The target is a DUF6572 domain-containing protein from the bacterium Motilimonas, and the sequence shown may be only one domain of it.

Target sequence: MSIEQIDQIDLISIDQANETLVLTILDTLPWDDEDVHLFALQCKINKYLDFIKTGEVYQAEPEAQGMRMAIELICKYRPHQAATEFLAKVETMLYDDTRVKFNYGPNLSTGYLDADS

The binder is an antibody Fv, a heavy-chain and a light-chain variable domain. Residues are numbered sequentially along each chain, not by an antibody scheme.

Starting design: VH: EVQLQESGPSLVKPSQTLSLTCSVTGDSVTSRMWSWIRKFPGNKLEYMGYILVNGATNYHPSLKSRISITRDTSKNQHYLQLSSVTTEDTATYYCANIFGRYWGEGTLVTVSA VL: DIVLTQSPATLSVTPGDSVSLSCRASQSVGVSLHWYQQKSHESPRLLIKYLSQSVSGIPSRFSGSGSGTDFTLSINSVETEDFGMYFCQQSYKDDLTFGGGTKLEIK

Backbone model:
């Protein structure tokens, strides 16, 4: 499950108050210096964008017609500096290019967890 | 440290299947995403395809009908098979991880009658 | 199928010059644009990932920039070891593709 399943949408929800469809990425991987995590994440984000652009999102959630679109990344572990730089570029690029809002952070109930040594 | 080494034939006849092996040392073959890339005469590169950590594969559309990338965890190797080769498949073949932080030395494969 | 067009095809320079190599994508590739170098008789190596992120072991004279469909690799003060081929590569779509390459050669 999680980010390594780069061809799947993890969660779909509607924020009725803001008329926004929210597509959630669940990221359970620890952050390391290896490119595996960032590649999986960029592929997952791209899959989510294609899901919106092709209209598959409206087949999965017909109520989404006319709504704003957002992608939320829920990270189990706190992103390191290189990851936060990547995520900041993703946020800016997605909004500028597609008007899709991008946010990331921990599960609000638990916060970020520590990777065990 | 991670090291990659290609092995296989240097000469293959048209219509045959090209089979190459990439031997991985210094890391587990299941811990990374692995790719095959080839360089044609004329210095053009083609990203042939890759295998993900979960075993799923993605291939260049022009190759989808005749390419296979697989791995063997017990031997710590990953493989390229390219069927129905023609002289246009003559190239230097490289194995690498997904972004090419680690590369093999490359192996020239000539397809000739 | 995303086409990456690199220009110029060949760039002749004197060591010490600063240069810029262009890569243009047929459609937006988001942040998923990378740069590689290949010298004669060597395997390719990654120079820049995700537009502008540095790669360990790559000299700081290499930098990347761009957005949308227009991307640039900059080399500040070319050294004799920098001559060779340079490729951009996108990972936005599942079928990863390279540009046609730019040859950097001594004048």

The site is mostly helical. Its center is greasy, with the target's L38, F39, F86, V90 and M93, and Q42 offers a polar spot among them. Acids crowd one edge (E34 and D35 in a loop, D50 and D97 on helices), while K53 and K89 supply positive charge. In the starting model, the heavy chain covers F39 and the acidic loop, and the light chain covers the helices around Q42, F86 and K89.

Everything here, poses and outcomes alike, is computed from predicted structures and not measured in a laboratory. Each design is compared with the baseline, the best one so far.

## Heavy-chain R32K + light-chain G30L

This design combines heavy-chain R32K with light-chain G30L, and it is superior to the starting design by the score. Heavy-chain R32 lies against the target's E34 and forms a salt bridge with it; K32 keeps the salt bridge. Light-chain G30 has almost no contact with M93, whereas L30 rests against M93 and L94. The added greasy contact probably helps, though the two substitutions are not separated. Both join the baseline.

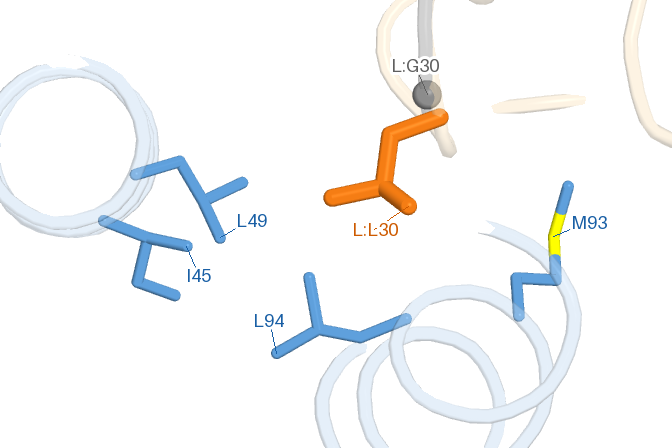
Light-chain G30L beside the target's I45, L49, M93 and L94, with the old side chain in gray, the new one in orange and the target in blue. Only one of the repeated predictions is pictured each time, with dashes for its possible hydrogen bonds; some don't hold up in repeat predictions, and the text doesn't count them.

## Heavy-chain Y50D + heavy-chain L52F

Next come heavy-chain Y50D and L52F, both in CDR-H2. Together they make a poorer predicted binder, so the baseline stands. Y50 stacks against the target's F39, and D50 nearly loses that contact. F52 keeps L52's contact with I6 and adds F39 and A40, but this does not rescue the pair. A likely reason is that a small charged side chain is a poor partner for an aromatic ring.

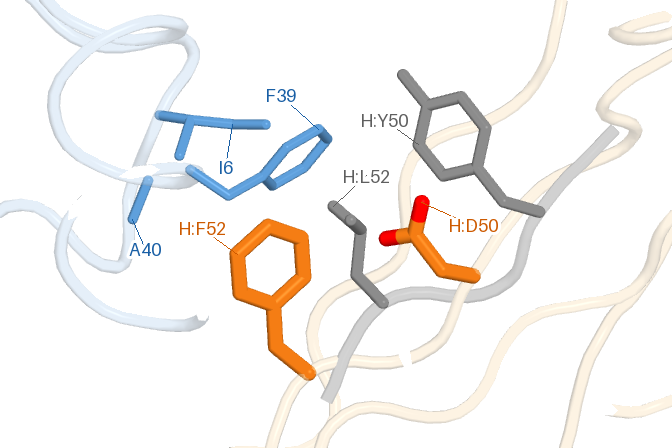
Heavy-chain L52F and Y50D near the target's I6, F39 and A40.

## Heavy-chain M33D + light-chain L51I

Heavy-chain M33D is paired here with light-chain L51I, and the calculation favors the result over the baseline. M33 touches V36 and F39, while D33 hardly reaches either. On the light chain, L51 meets only M93, and I51 covers both M93 and K89. Heavy-chain K32 also settles against E34, and heavy-chain L52 against F39. The I51 contacts may contribute, but nothing in the contacts shows why losing M33's would be harmless. Both substitutions are carried forward.

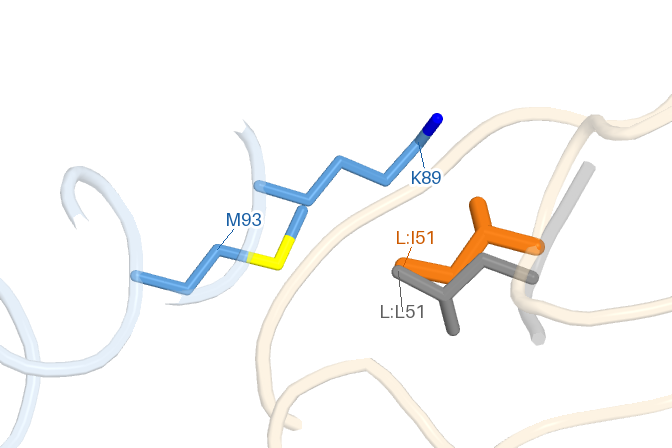
Light-chain L51I against the target's K89 and M93.

## Heavy-chain S31E + light-chain Y50E + light-chain S91N

Three substitutions arrive together: heavy-chain S31E, light-chain Y50E and light-chain S91N. The set is expected to hurt, and the baseline is kept. Light-chain Y50 covers L38 and F86 and hydrogen-bonds to Q42. E50 keeps only F86, plus a hydrogen bond from its own backbone to K89. S91 loses both its hydrogen bonds to Q42 when it becomes N91, which leans on F39 instead. E31 makes little contact, and heavy-chain Y102 drops its hydrogen bond to E34. Putting a charge where an aromatic ring met greasy residues is a plausible part of the problem.

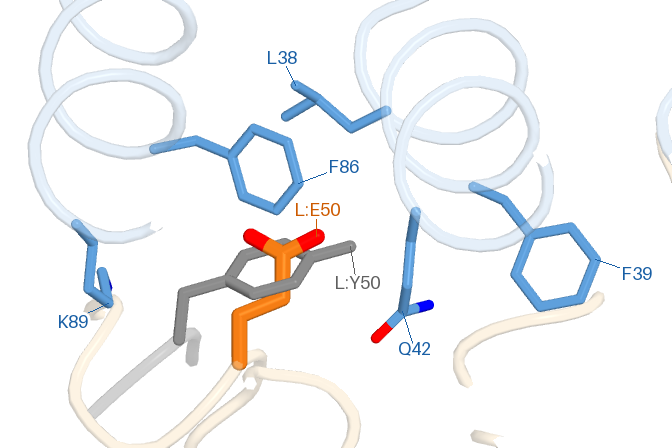
Light-chain Y50E among the target's L38, F39, Q42, F86 and K89.

## Heavy-chain Y50F + light-chain S28N

Heavy-chain Y50F and light-chain S28N leave the score essentially level with the baseline, which therefore stays as it is. F50 still lies on the target's F39, and N28 still hydrogen-bonds to D97, as S28 does. The likely reading is that the ring matters more than the hydroxyl at heavy-chain position 50, although two small opposing effects could also cancel.

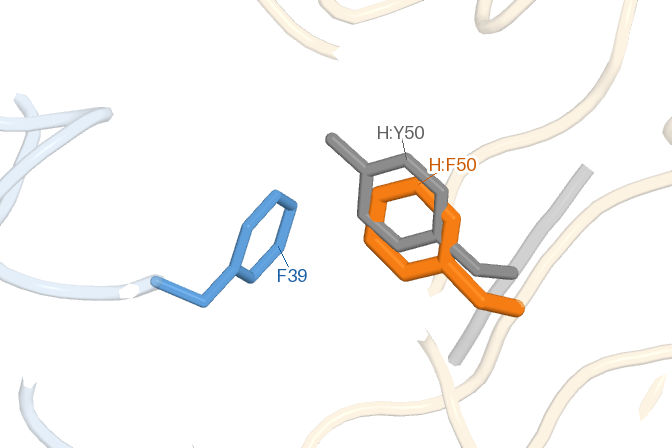
Heavy-chain Y50F facing the target's F39.

## Light-chain S32L + light-chain I51F

Two light-chain positions change here, S32L and I51F. By the score this design is far inferior, and neither is kept. S32 hydrogen-bonds to the target's Q42; L32 can only press against Q42 and F86. I51 covers K89 and M93, while F51 retains K89 alone. Losing a polar partner for Q42 probably costs something, but the larger ring at position 51 may share the blame.

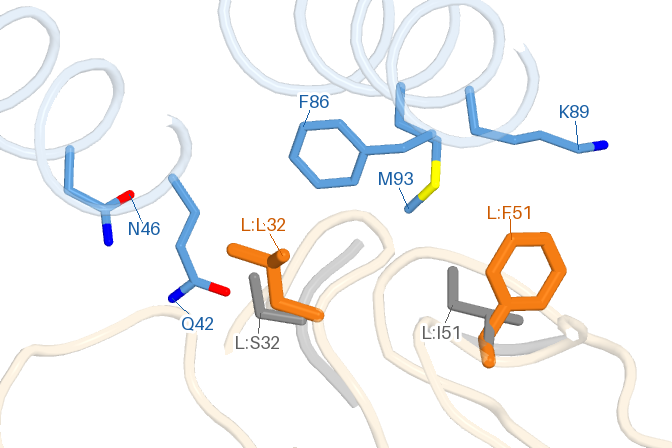
Light-chain I51F and S32L near the target's Q42, N46, F86, K89 and M93.

## Heavy-chain V53I + light-chain D94N

With heavy-chain V53I and light-chain D94N, the predicted outcome is about the same as the baseline, and neither substitution is adopted. V53 only grazes the target's V36, and the longer I53 makes fuller contact with it. D94 has no lasting contact, and N94 merely brushes C43. Both positions seem to sit at the margin of the interface, which would explain the small effect.

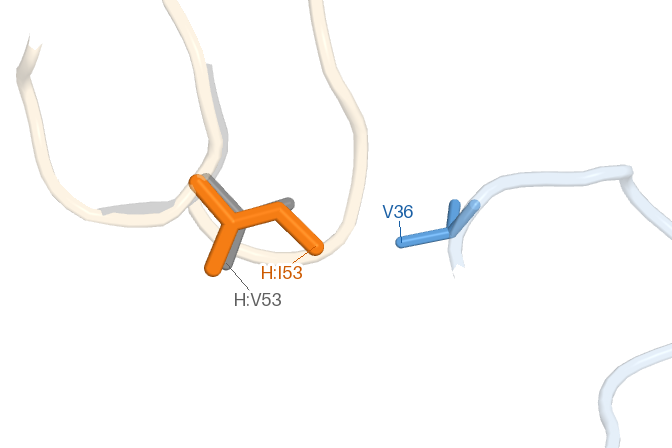
Heavy-chain V53I beside the target's V36.

## Light-chain Q53H + light-chain S91H

Light-chain Q53H and S91H together are disfavored by the calculation, so the baseline remains. The Q53 side chain hydrogen-bonds to the backbone of A82. H53 gives that up and lies over E85, F86 and K89. H91 keeps the backbone hydrogen bond to Q42 but loses the one from the side chain, and touches F39. I51 also comes away from K89. More surface contact evidently does not make up for the lost polar contacts here, though the pair cannot be untangled.

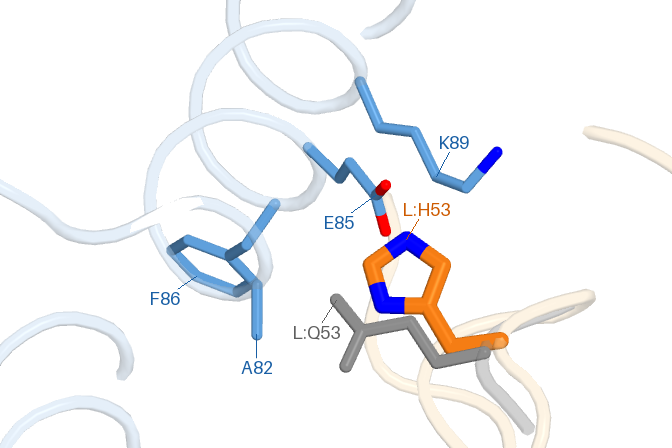
Light-chain Q53H near the target's A82, E85, F86 and K89.

## Light-chain S28N + light-chain I51Y

Light-chain S28N returns, now alongside light-chain I51Y. This pair is a poorer predicted binder than the baseline, and neither is taken up. N28 again holds its hydrogen bond to D97. Y51 gains a hydrogen bond to K89 but lets go of M93. Nearby, light-chain V31 loses V90 and light-chain Y50 loses its hydrogen bond to Q42. Because S28N was part of a level result earlier, I51Y is the likelier source of the loss; its bulk may disturb its neighbors.

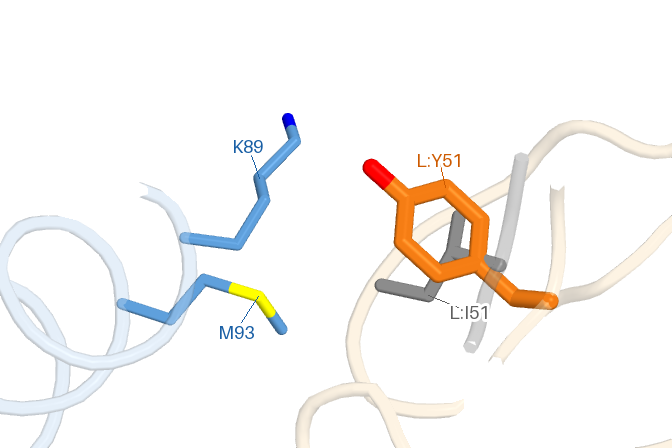
Light-chain I51Y with the target's K89 and M93.

## Heavy-chain I98S + light-chain Y50M + light-chain Q53E

This design brings heavy-chain I98S together with light-chain Y50M and Q53E. It is a predicted gain, and all three enter the baseline. S98 still touches F39. M50 covers L38, Q42 and F86, giving up Y50's hydrogen bond to Q42. E53 trades Q53's hydrogen bond to the A82 backbone for a salt bridge with K89. Light-chain S32 also picks up N46, while the backbones of S91 and Y92 each lose a hydrogen bond. The opposite charges of E53 and K89 offer a sensible reason, but no variant isolates it.

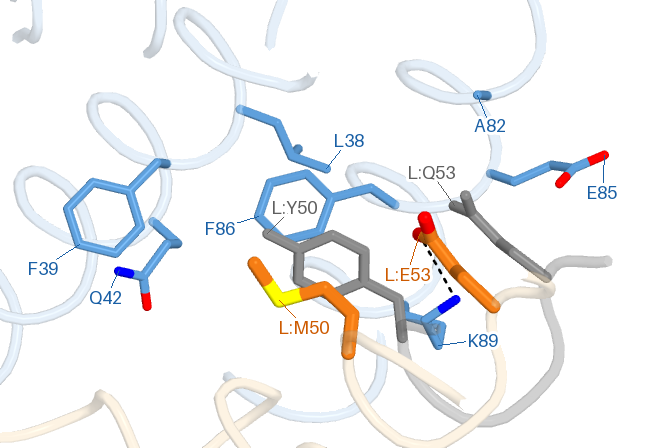
Light-chain Y50M and Q53E among the target's L38, F39, Q42, A82, E85, F86 and K89.

## Heavy-chain V53G + light-chain Y92F

Heavy-chain V53G and light-chain Y92F are tested as a pair. The pair is inferior by the score, and the baseline does not change. G53 loses the slight contact V53 had with V36. Y92 lies against N46, L49 and D50 and hydrogen-bonds to D50; F92 keeps N46 and L49 only. Without its hydroxyl, phenylalanine cannot make that hydrogen bond, which probably accounts for part of the loss.

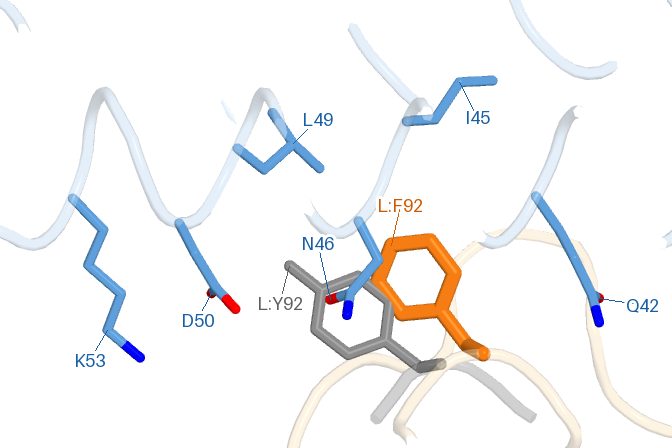
Light-chain Y92F near the target's Q42, I45, N46, L49, D50 and K53.

## Heavy-chain S98W + light-chain E53M + light-chain S91N

Heavy-chain S98W, light-chain E53M and light-chain S91N make up this design, a large predicted loss that leaves the baseline in place. W98 meets F39 just as S98 does, and N91 keeps the hydrogen bond to Q42. The clearest change is at position 53, where M53 swaps the salt bridge with K89 for contact with L38 and F86. Losing that charge pair likely hurts, but it may not explain so large a drop.

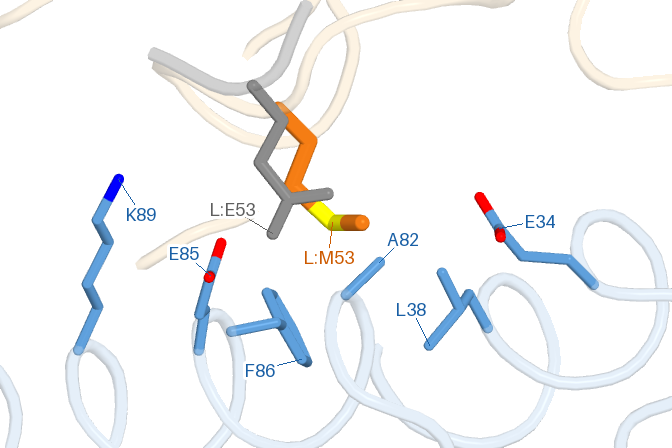
Light-chain E53M near the target's E34, L38, A82, E85, F86 and K89.

## Heavy-chain Y50G + heavy-chain Y102L + light-chain S32Y

Here heavy-chain Y50G and Y102L join light-chain S32Y. The design is far worse by the score, and the model cannot place it reliably on the target, so its new contacts cannot be read. The baseline is retained. In it, heavy-chain Y50 covers F39, Y102 hydrogen-bonds to E34, and light-chain S32 hydrogen-bonds to Q42 and N46. Glycine has no side chain to cover F39, and leucine cannot hydrogen-bond to E34; either could contribute.

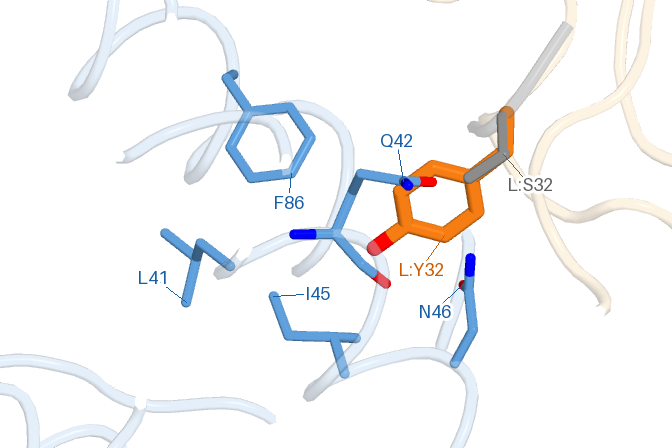
Light-chain S32Y laid onto the earlier design's pose, near the target's L41, Q42, I45, N46 and F86.

## Heavy-chain Y102F + light-chain L30G + light-chain S91R

Heavy-chain Y102F, light-chain L30G and light-chain S91R form the next set, with L30G undoing an earlier substitution. It is a far poorer predicted binder, again without a trustworthy pose, and nothing is carried over. In the baseline, Y102 hydrogen-bonds to E34, L30 covers L49, M93 and L94, and S91 hydrogen-bonds to Q42. F102 cannot make its hydrogen bond, and G30 has no side chain to cover those greasy residues. How much each matters is unresolved.

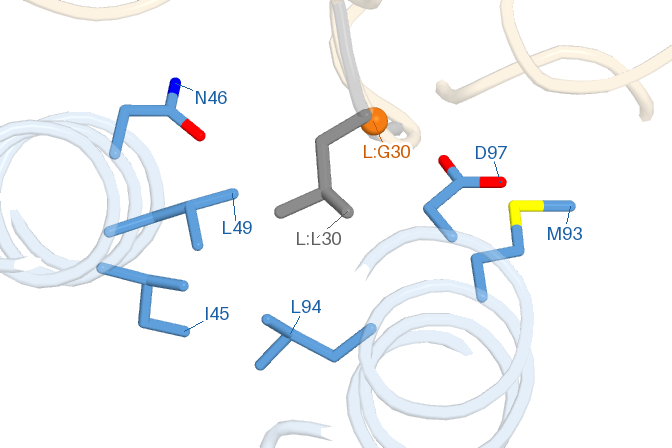
Light-chain L30G laid onto the earlier design's pose, near the target's I45, N46, L49, M93, L94 and D97.

## Light-chain M50Y + light-chain Y92S

Light-chain M50Y restores the original tyrosine, and light-chain Y92S accompanies it. The combination is expected to hurt, so M50 and Y92 stay. Y50 covers the same L38, Q42 and F86 as M50 and regains a hydrogen bond to Q42. S92, by contrast, only skims N46, losing L49 and D50. The small serine probably leaves too much uncovered, and light-chain K93 now sits near the like-charged K53.

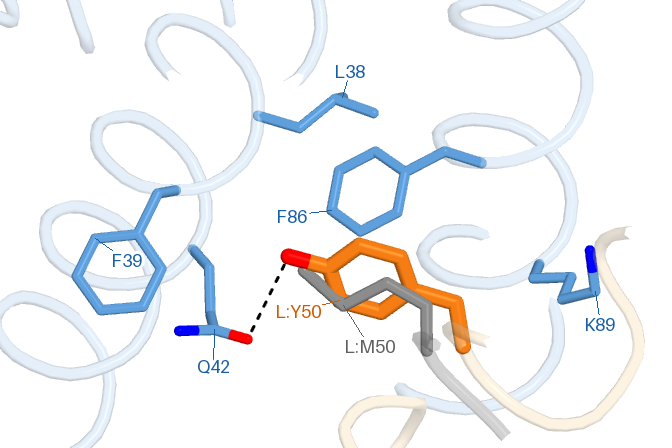
Light-chain M50Y among the target's L38, F39, Q42, F86 and K89.

## Heavy-chain F99L + heavy-chain R101N + light-chain S91N

In this design, heavy-chain F99L and R101N are combined with light-chain S91N. The calculation strongly disfavors it, and the baseline holds. F99 covers D35, L38 and F39, but L99 reaches only D35. The R101 side chain hydrogen-bonds to the backbone of D33 and forms salt bridges with E34 and D35; N101 hardly touches D35. N91 still hydrogen-bonds to Q42. Removing a positive charge from beside two acids is a likely cost, alongside the lost aromatic contact.

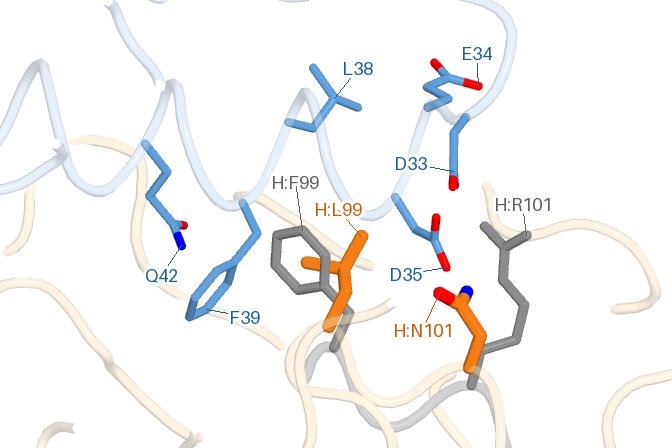
Heavy-chain F99L and R101N near the target's D33, E34, D35, L38, F39 and Q42.

## Heavy-chain F99V + light-chain V31Y

Heavy-chain F99V and light-chain V31Y are combined last, for another large predicted loss; neither is kept. V99 holds D35 and F39 but misses L38. Y31 gains Q42 and keeps F86, V90 and M93, yet leaves K89. Around them, light-chain K49 loses its salt bridge with D35, and light-chain Y92 its hydrogen bond to D50. The smaller side chain at 99 and the bulkier one at 31 may both unsettle the fit.

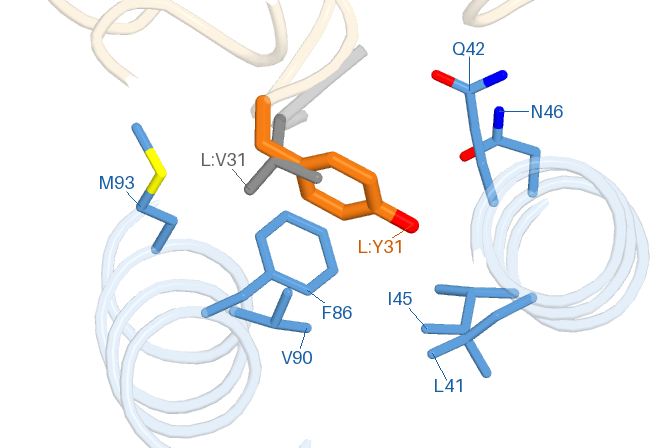
Light-chain V31Y near the target's L41, Q42, I45, N46, F86, V90 and M93.

## The final design

The overall best is the baseline set by heavy-chain I98S + light-chain Y50M + light-chain Q53E. It also carries heavy-chain R32K + M33D and light-chain G30L + L51I, and it is far superior to the starting design by the score.

Final design: VH: EVQLQESGPSLVKPSQTLSLTCSVTGDSVTSKDWSWIRKFPGNKLEYMGYILVNGATNYHPSLKSRISITRDTSKNQHYLQLSSVTTEDTATYYCANSFGRYWGEGTLVTVSA VL: DIVLTQSPATLSVTPGDSVSLSCRASQSVLVSLHWYQQKSHESPRLLIKMISESVSGIPSRFSGSGSGTDFTLSINSVETEDFGMYFCQQSYKDDLTFGGGTKLEIK

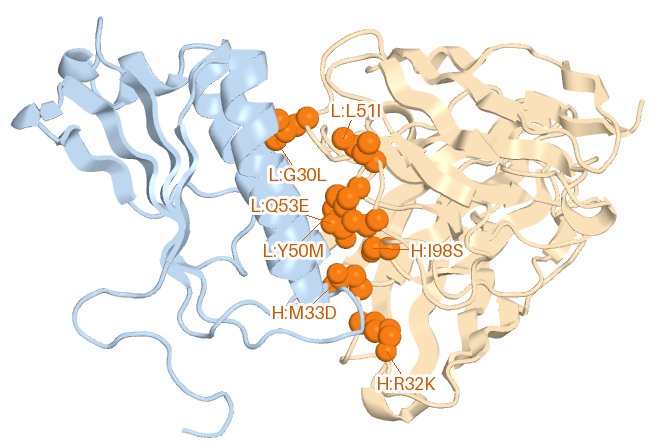
The whole final complex, with the target in pale blue, the binder in pale orange and the side chains that differ from the start as orange spheres.

## What this target wants from a binder

The predictions favor a heavy chain that puts aromatic rings on the target's F39 and positive charge beside its acidic loop. Position 50 takes tyrosine or phenylalanine, while aspartate and glycine appear only in losing sets. F99 looks hard to replace, since leucine and valine both come with large losses. R101 and K32 suit E34 and its neighbors, and Y102 supplies a hydrogen bond to E34 that neither leucine nor phenylalanine can make.

On the light chain, small polar residues appear to suit Q42: every replacement tried at S32 or S91 sits in a losing set. Around them, the predictions favor modest greasy side chains, with L30, V31 and I51 near M93 and M50 over L38 and F86. Larger aromatics at 31 and 51 come with losses. E53 pairs well with K89, and Y92 offers both a ring and a hydrogen bond to D50.

What to avoid is acid against the greasy center, bulk where the light chain fits closely, and the loss of charge pairs at the rim. Most substitutions were tested in company, so these remain leanings, not proofs. Heavy-chain V53I and light-chain S28N seem tolerated, but offer no clear gain.